The target is thioredoxin from Variovorax.

Target sequence: MTMLDPWRHAADIAERLQQPDGSLITVLGAQAWCDKCRRLRPEFERLAARQGRLLNTAWLWLDLEDHAEFLGRFIPEDLPLLLHFREGRLLECGIVEAFENAGWRLQPMNEPENLPSLWATFSMENWAK

Starting binder sequence: SRRKMHILKKIIWRVLFKLRDALRANPGMTEAEIRALAKKLFDQQIEVLKVEAGLPDGEITDKDYNEEMLAYLNQFIPQNQ

Here is the predicted structure of the unmutated complex.
């Protein structure tokens, strides 16, 4: 179980992102009403678990309803949306088609303009007050 | 309150994604039709949450629609035209 919840694991997430070559892999979903998200979430959990010994990587599933405070007024074009940051930079984003044994396959998309500052938020030790 | 804002955001997300589905099914919807549908869906989701989560009568009001839902719609409509 390597998937972290910002409401419960704030310090662990921040510690991982502050490591050299820190990485944040975030998937936005909606468990209550997104059938594709319900199907893919267990696959993301398994991928995160297989990579669990990477102390510089935080694997987050953010639910639009449960984690709304982190999203501001950002509206994802579709779900599930994967955002991969490294050292504060967005390296990759897209709508998840599949999770694979060591990675993922995404539909191509333009980088969203109004992304919330997830890296800045989660890398601060005291953000979960 | 935080609980109220959480519930309101839940309603807003459900409305927005139902609108997206409606627009995909009918790309010719006008802005006026989209806004009318949004209001209808918003009111429907209040009723759903009364059953689903025990939302009290009057907790979510037209003020919440005008202050929060409309801000999302103003962003949503250009993104989906």

All the effects described here come from evaluating the binding interface in structures predicted by computer, and none has been measured.

## Variant 1: R20K and R24K

In the starting minibinder, which is the first parent, R20 and R24 on helix 1 both form salt bridges with target D78. With lysine at both positions, predicted binding is about the same, and the parent stays. K20 lies against target E77 and hydrogen-bonds to its backbone, while K24 finds no lasting partner. The new contact may offset the lost bridges.

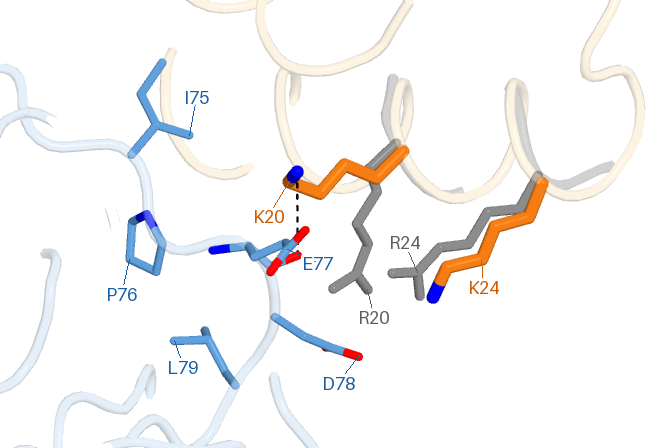
R20K and R24K near target E77 and D78, with old side chains gray, new ones orange and target residues blue. Only one of the repeated predictions is pictured each time, with dashes for its possible hydrogen bonds; the text goes by what most predictions agree on, which may be fewer bonds.

## Variant 2: Y72H

Binder Y72, on helix 3, rests against target R73 and I75 and hydrogen-bonds to the backbone of target G72. Histidine here is predicted to impair binding and is dropped. The model cannot place this variant reliably, perhaps because a smaller, more polar ring covers the isoleucine poorly.

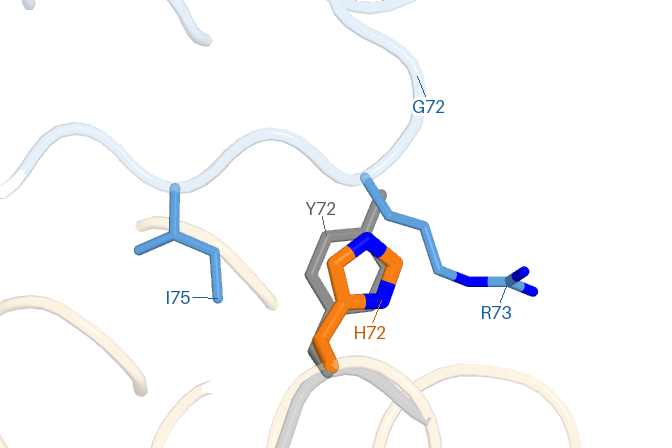
Y72H laid onto the parent's pose, beside target G72, R73 and I75.

## Variant 3: F76H

One turn along helix 3, binder F76 only grazes target I75. The histidine variant comes out behind in the prediction and is discarded. Its pose is uncertain, and so faint an original contact explains little, though this spot may prefer a nonpolar side chain.

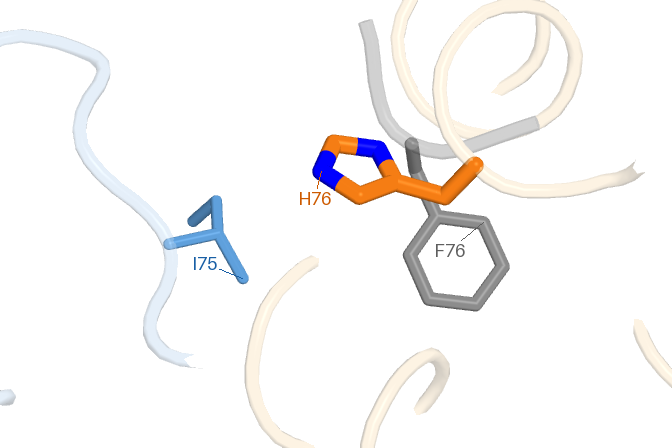
F76H beside target I75.

## Variant 4: H6N

Early in helix 1, binder H6 touches target D66 and hydrogen-bonds to the backbone of target E65. With asparagine, the design is more likely to bind, by the model, and becomes the parent. N6 makes no consistent contact with the target, so the contacts do not explain the gain.

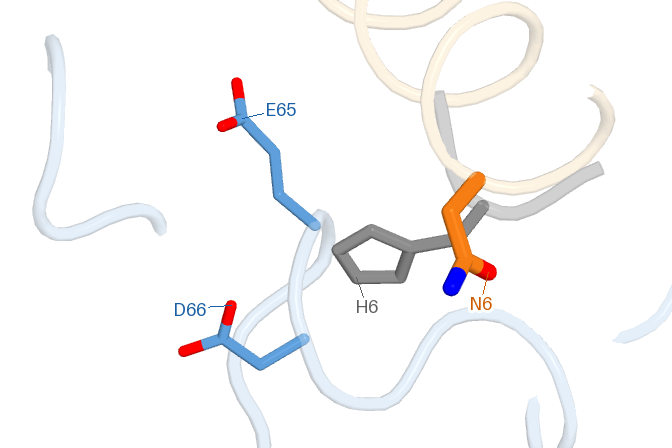
H6N near target E65 and D66.

## Variant 5: N6K

This substitution replaces the binder's unengaged N6 with a longer, positive side chain. The prediction hardly moves, and N6 is kept. K6 only brushes target D66 and E69, suggesting that opposite charges add little when they meet so loosely.

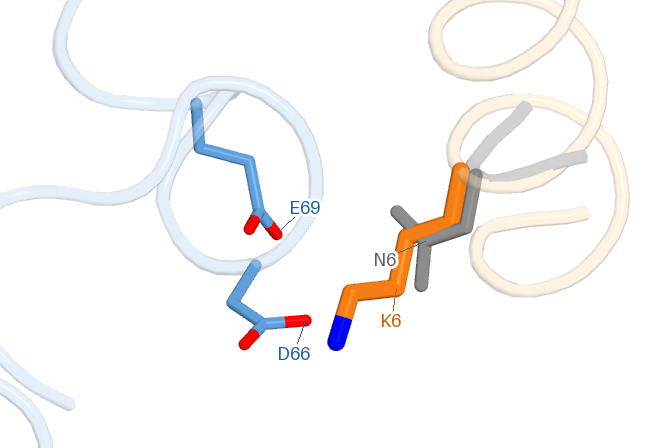
N6K near target D66 and E69.

## Variant 6: F17L and F76A

Binder F17, on helix 1, nestles among target W33, L64, P76 and L79, while binder F76 now leans on target I75. Shrinking both is predicted to impair binding severely, and the parent stays. No reliable pose emerges. Lost hydrophobic surface is the likely cause, but neither substitution can be blamed alone.

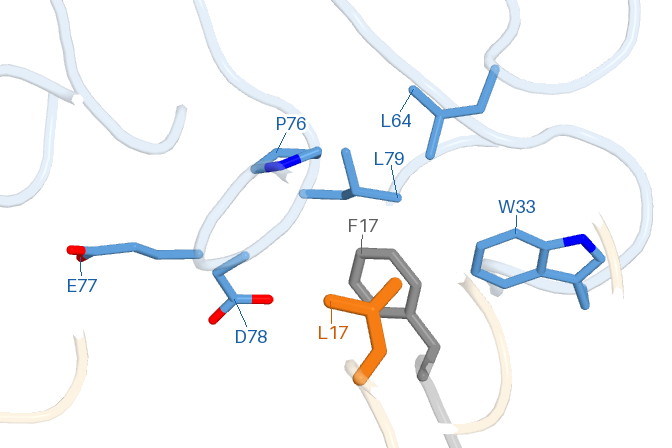
F17L among target W33, L64, P76 and L79.

## Variant 7: Q79R

Binder Q79, on helix 3, has only a glancing contact with target I75. Arginine makes the design less likely to bind, by the model, and is not retained. R79 lies against that isoleucine and hydrogen-bonds to its backbone, but binder A71 loses touch with target R73. A local gain may have unsettled the rest of the helix.

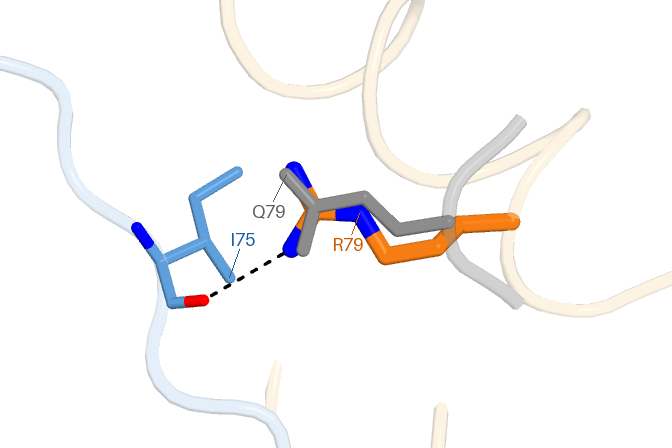
Q79R beside target I75.

## Variant 8: K10E and L16T

On binder helix 1, K10 lies against target E65 and L16 against target I75. The double variant falls far behind in the prediction and is dropped. The model finds no convincing pose. Glutamate could repel target E65, and threonine offers less nonpolar surface than leucine, so either or both may be responsible.

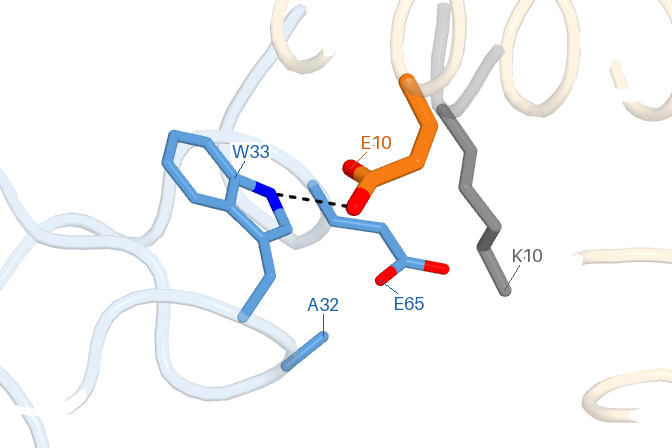
K10E near target A32, W33 and E65.

## Variant 9: K9H and F42W

Binder K9, on helix 1, rests against target A68, whereas binder F42, on helix 2, does not engage the target. Together the substitutions are predicted to improve binding, and both pass into the new parent. H9 still meets target A68, and W42 stays out of contact. Binder K10 gains a salt bridge with target E65 as binder R2 loses one with target E69. The helices may sit a little differently, but the credit cannot be divided.

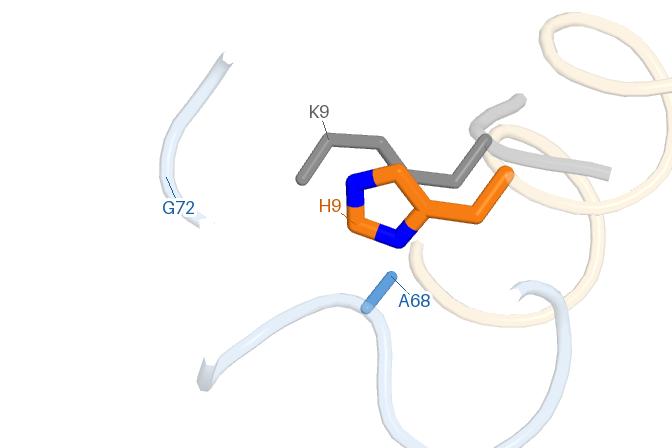
K9H near target A68 and G72.

## Variant 10: R20K and R24Q

Both binder arginines pair with target D78, and R24 also hydrogen-bonds to the backbone of target E77. This variant comes out behind in the prediction, so the arginines remain. K20 bonds to that backbone, Q24 disengages, and binder F17 leaves target L64. Binder R2 and W13 newly reach target W7 and W33, respectively. Having less positive charge by this acidic loop may contribute to the decline.

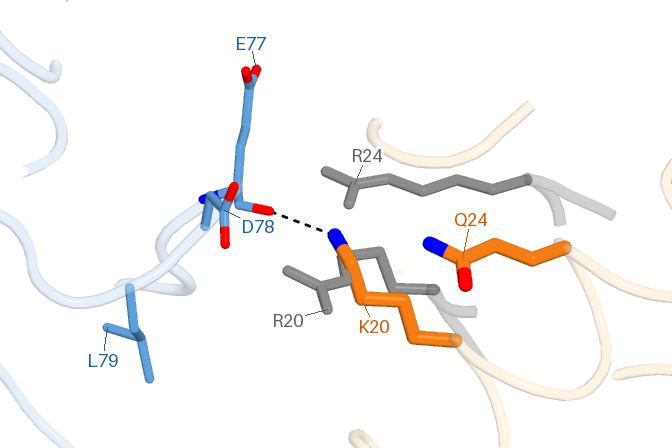
R20K and R24Q near target E77, D78 and L79.

## Variant 11: R14Y

Binder R14, on helix 1, lies against target W33 and forms a salt bridge with target E65. Tyrosine leaves predicted binding essentially unchanged and is not adopted. Y14 holds no target residue, binder F17 loses target L64 and L79, and binder R20 loses its bridge. Meanwhile binder R2, N6 and W13 gain contacts with target W7, D66 and W33, respectively, which may compensate.

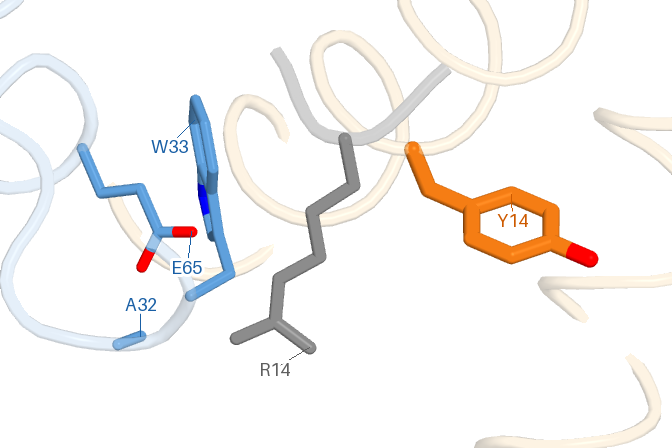
R14Y near target A32, W33 and E65.

## Variant 12: Y72F

Binder Y72 still covers target R73 and I75 and bonds to the backbone of target G72. Without its hydroxyl, the design finishes level in the prediction, and tyrosine is kept. F72 retains the packing but not the hydrogen bond, so the ring appears to be the useful part.

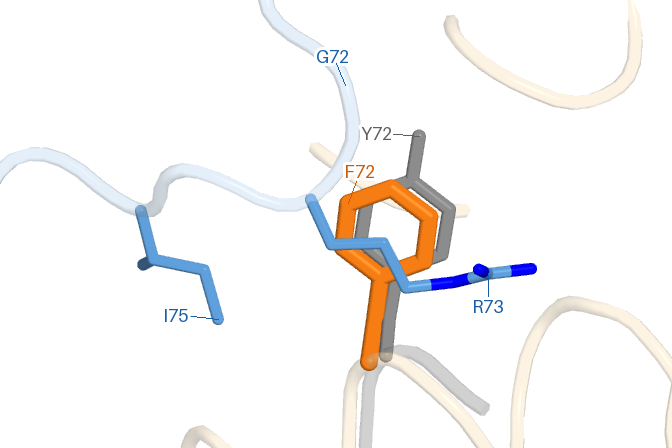
Y72F beside target G72, R73 and I75.

## Variant 13: R20M

Methionine removes the charge with which binder R20 pairs with target D78. The variant is less likely to bind, by the model, and is set aside. M20 merely skims target I75 and P76. Binder R2 and W13 gain the same contacts as in variant 10, but binder W13 and R24 lose their hydrogen bonds to the target backbone, and binder F17 leaves target L64. A nonpolar chain seems a poor partner for this acidic loop.

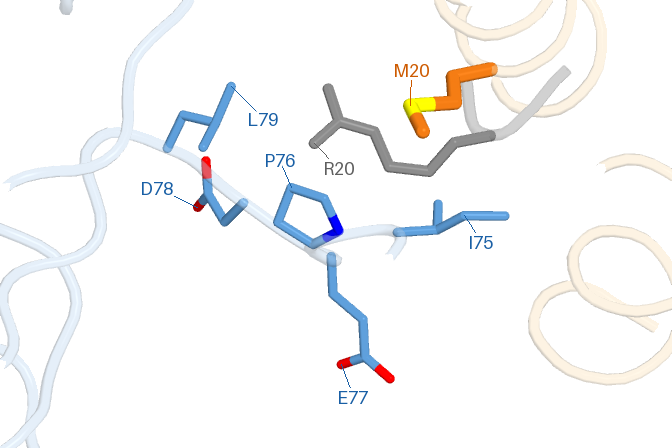
R20M near target I75, P76 and D78.

## Variant 14: R20K

Here binder R20, the partner of target D78, becomes lysine while binder R24 is left alone. This is predicted to impair binding, and the parent stands. K20 only brushes target I75, P76 and E77, binder R24 lets go of target E77 and D78, and binder F17 slips off target L64. Arginine's reach and broad charged tip may matter, although the neutral result of variant 1 suggests that this depends on the surrounding sequence.

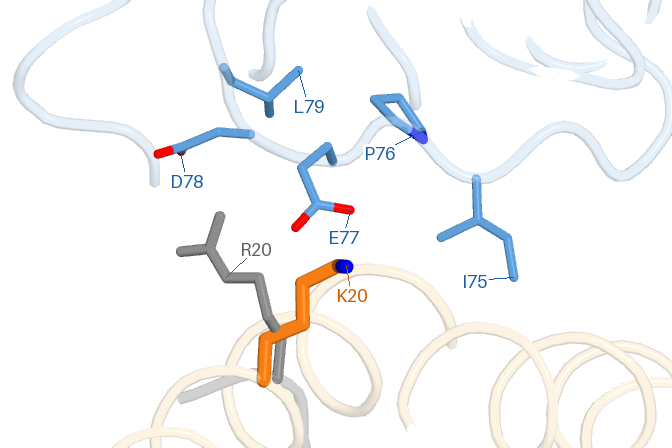
R20K near target I75, P76, E77 and D78.

## Variant 15: Y72H

Histidine again replaces binder Y72, which contacts target G72, R73 and I75, now in the updated parent. It comes out far behind in the prediction and is discarded. Once more there is no dependable pose. Since phenylalanine is tolerated, the likely problem is the ring's size or polarity rather than the missing hydroxyl.

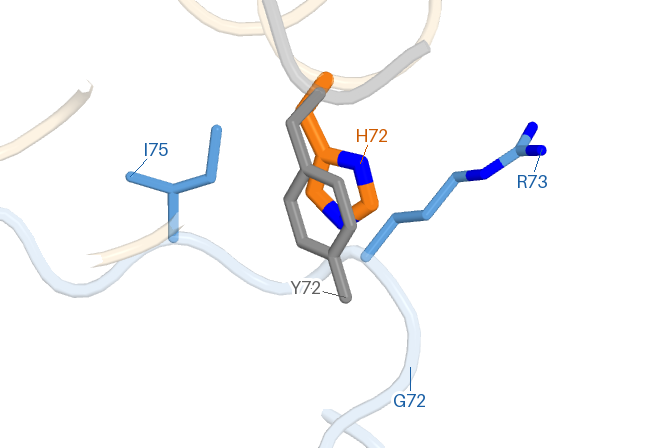
Y72H beside target G72, R73 and I75.

## Variant 16: W13Y

Binder W13, on helix 1, sits against target L64, I75 and P76 and hydrogen-bonds to the backbone of that leucine. Tyrosine is predicted to improve binding greatly, and this variant becomes the parent. Y13 stays against target L64 but bonds to the backbone of target F74, and binder F17 gains contact with target P76. Binder R24 loses its salt bridge, and binder Y72 its hydrogen bond. The slimmer ring probably fits better while placing a hydroxyl within reach of the loop backbone.

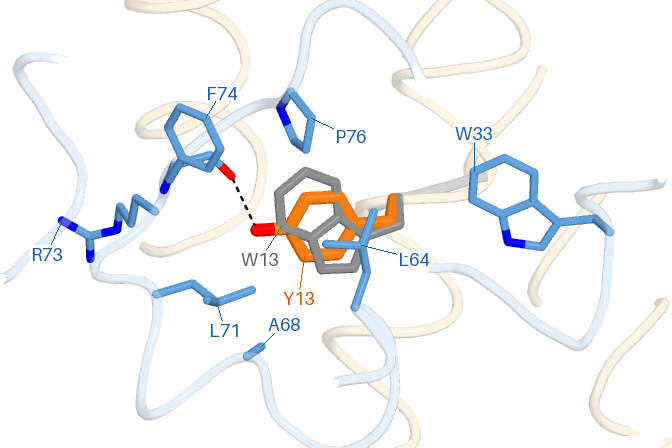
W13Y among target L64, L71, F74 and P76.

## Variant 17: Y13F and R20Q

Binder Y13 touches target L64 and bonds to the backbone of target F74, while binder R20 engages target E77 and D78. With both replaced, the design is much less likely to bind, by the model, and the parent stays. F13 contacts target W33 and L64 without a hydrogen bond, and Q20 bonds to the backbone of target P76. Binder R14 and Q75 also lose contacts with target E65 and I75, respectively. Both the hydroxyl and the charge may matter, but this variant cannot separate them.

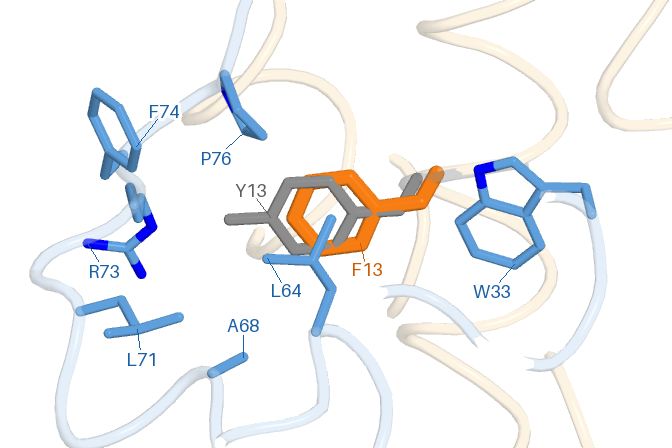
Y13F among target W33, L64 and F74.

## Variant 18: Y72E and Q75W

On binder helix 3, Y72 lies across target R73 and I75, and Q75 touches that isoleucine and hydrogen-bonds to the arginine's backbone. The pair of substitutions is predicted to impair binding sharply and is dropped. The model cannot settle on a pose. Glutamate removes an apparently useful ring, and tryptophan may be too bulky, though their separate effects are unknown.

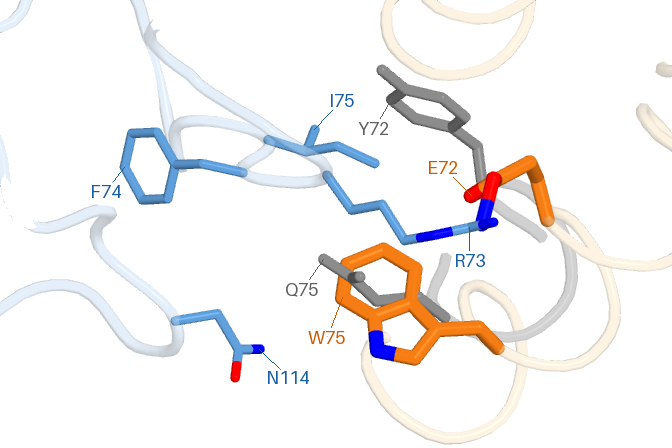
Y72E and Q75W near target R73, F74 and I75.

## Variant 19: E68W and Q75N

Binder E68, on helix 3, forms a salt bridge with target R73, whose backbone bonds to binder Q75. The variant comes out behind in the prediction and is not kept. W68 finds no stable partner, and N75 only grazes target R73 and I75. Binder Q79 gains a bond to the backbone of target I75, apparently too little to make up for the weaker combined hold on the arginine.

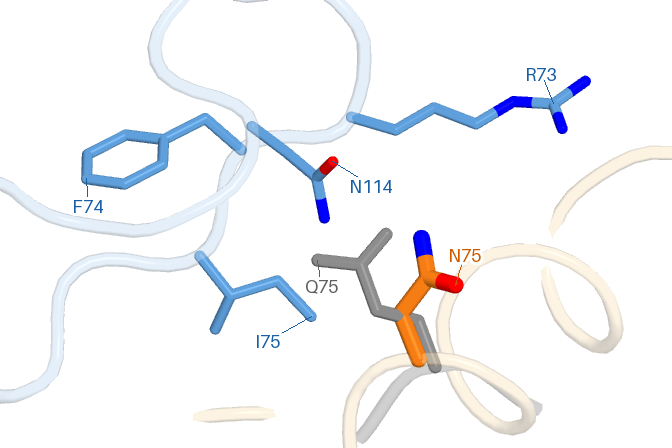
Q75N near target R73 and I75.

## What the target wants from a binder

The best design overall is variant 16, which carries H6N, K9H, W13Y and F42W. It comes out far ahead of the start in the prediction, with a confidently modelled interface.

Final binder sequence: SRRKMNILHKIIYRVLFKLRDALRANPGMTEAEIRALAKKLWDQQIEVLKVEAGLPDGEITDKDYNEEMLAYLNQFIPQNQ

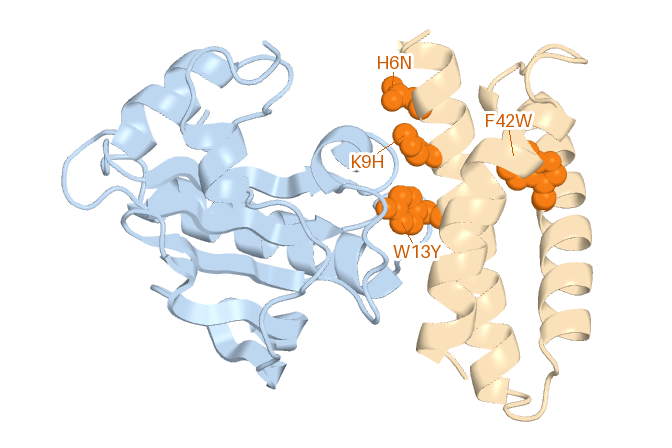
The final complex, with the target pale blue, the binder pale orange and side chains that differ from the start as orange spheres.

The predictions favor an aromatic center on binder helix 1. Tyrosine at position 13, the clearest single gain, lies against target L64 and bonds to the backbone of target F74. Binder F17 fills the neighboring patch of target W33, L64, P76 and L79, although it was never varied alone.

Around target I75, they favor nonpolar cover from binder L16, F76 and a tyrosine or phenylalanine at position 72. Binder E68 and Q75 hold target R73 by its charge and its backbone, and variants that replace them, always in pairs of substitutions, fall behind.

At the acidic edges, the favored design keeps binder R20 by target E77 and D78, and binder K10 and R14 by target E65. Position 14 also tolerates tyrosine, and position 6 does as well with lysine as with asparagine.

The predictions argue against histidine at binder positions 72 and 76, arginine at 79, and replacing R20 alone with lysine or methionine. They also disfavor the paired changes that shrink the hydrophobic contacts, including the one that puts a glutamate opposite target E65.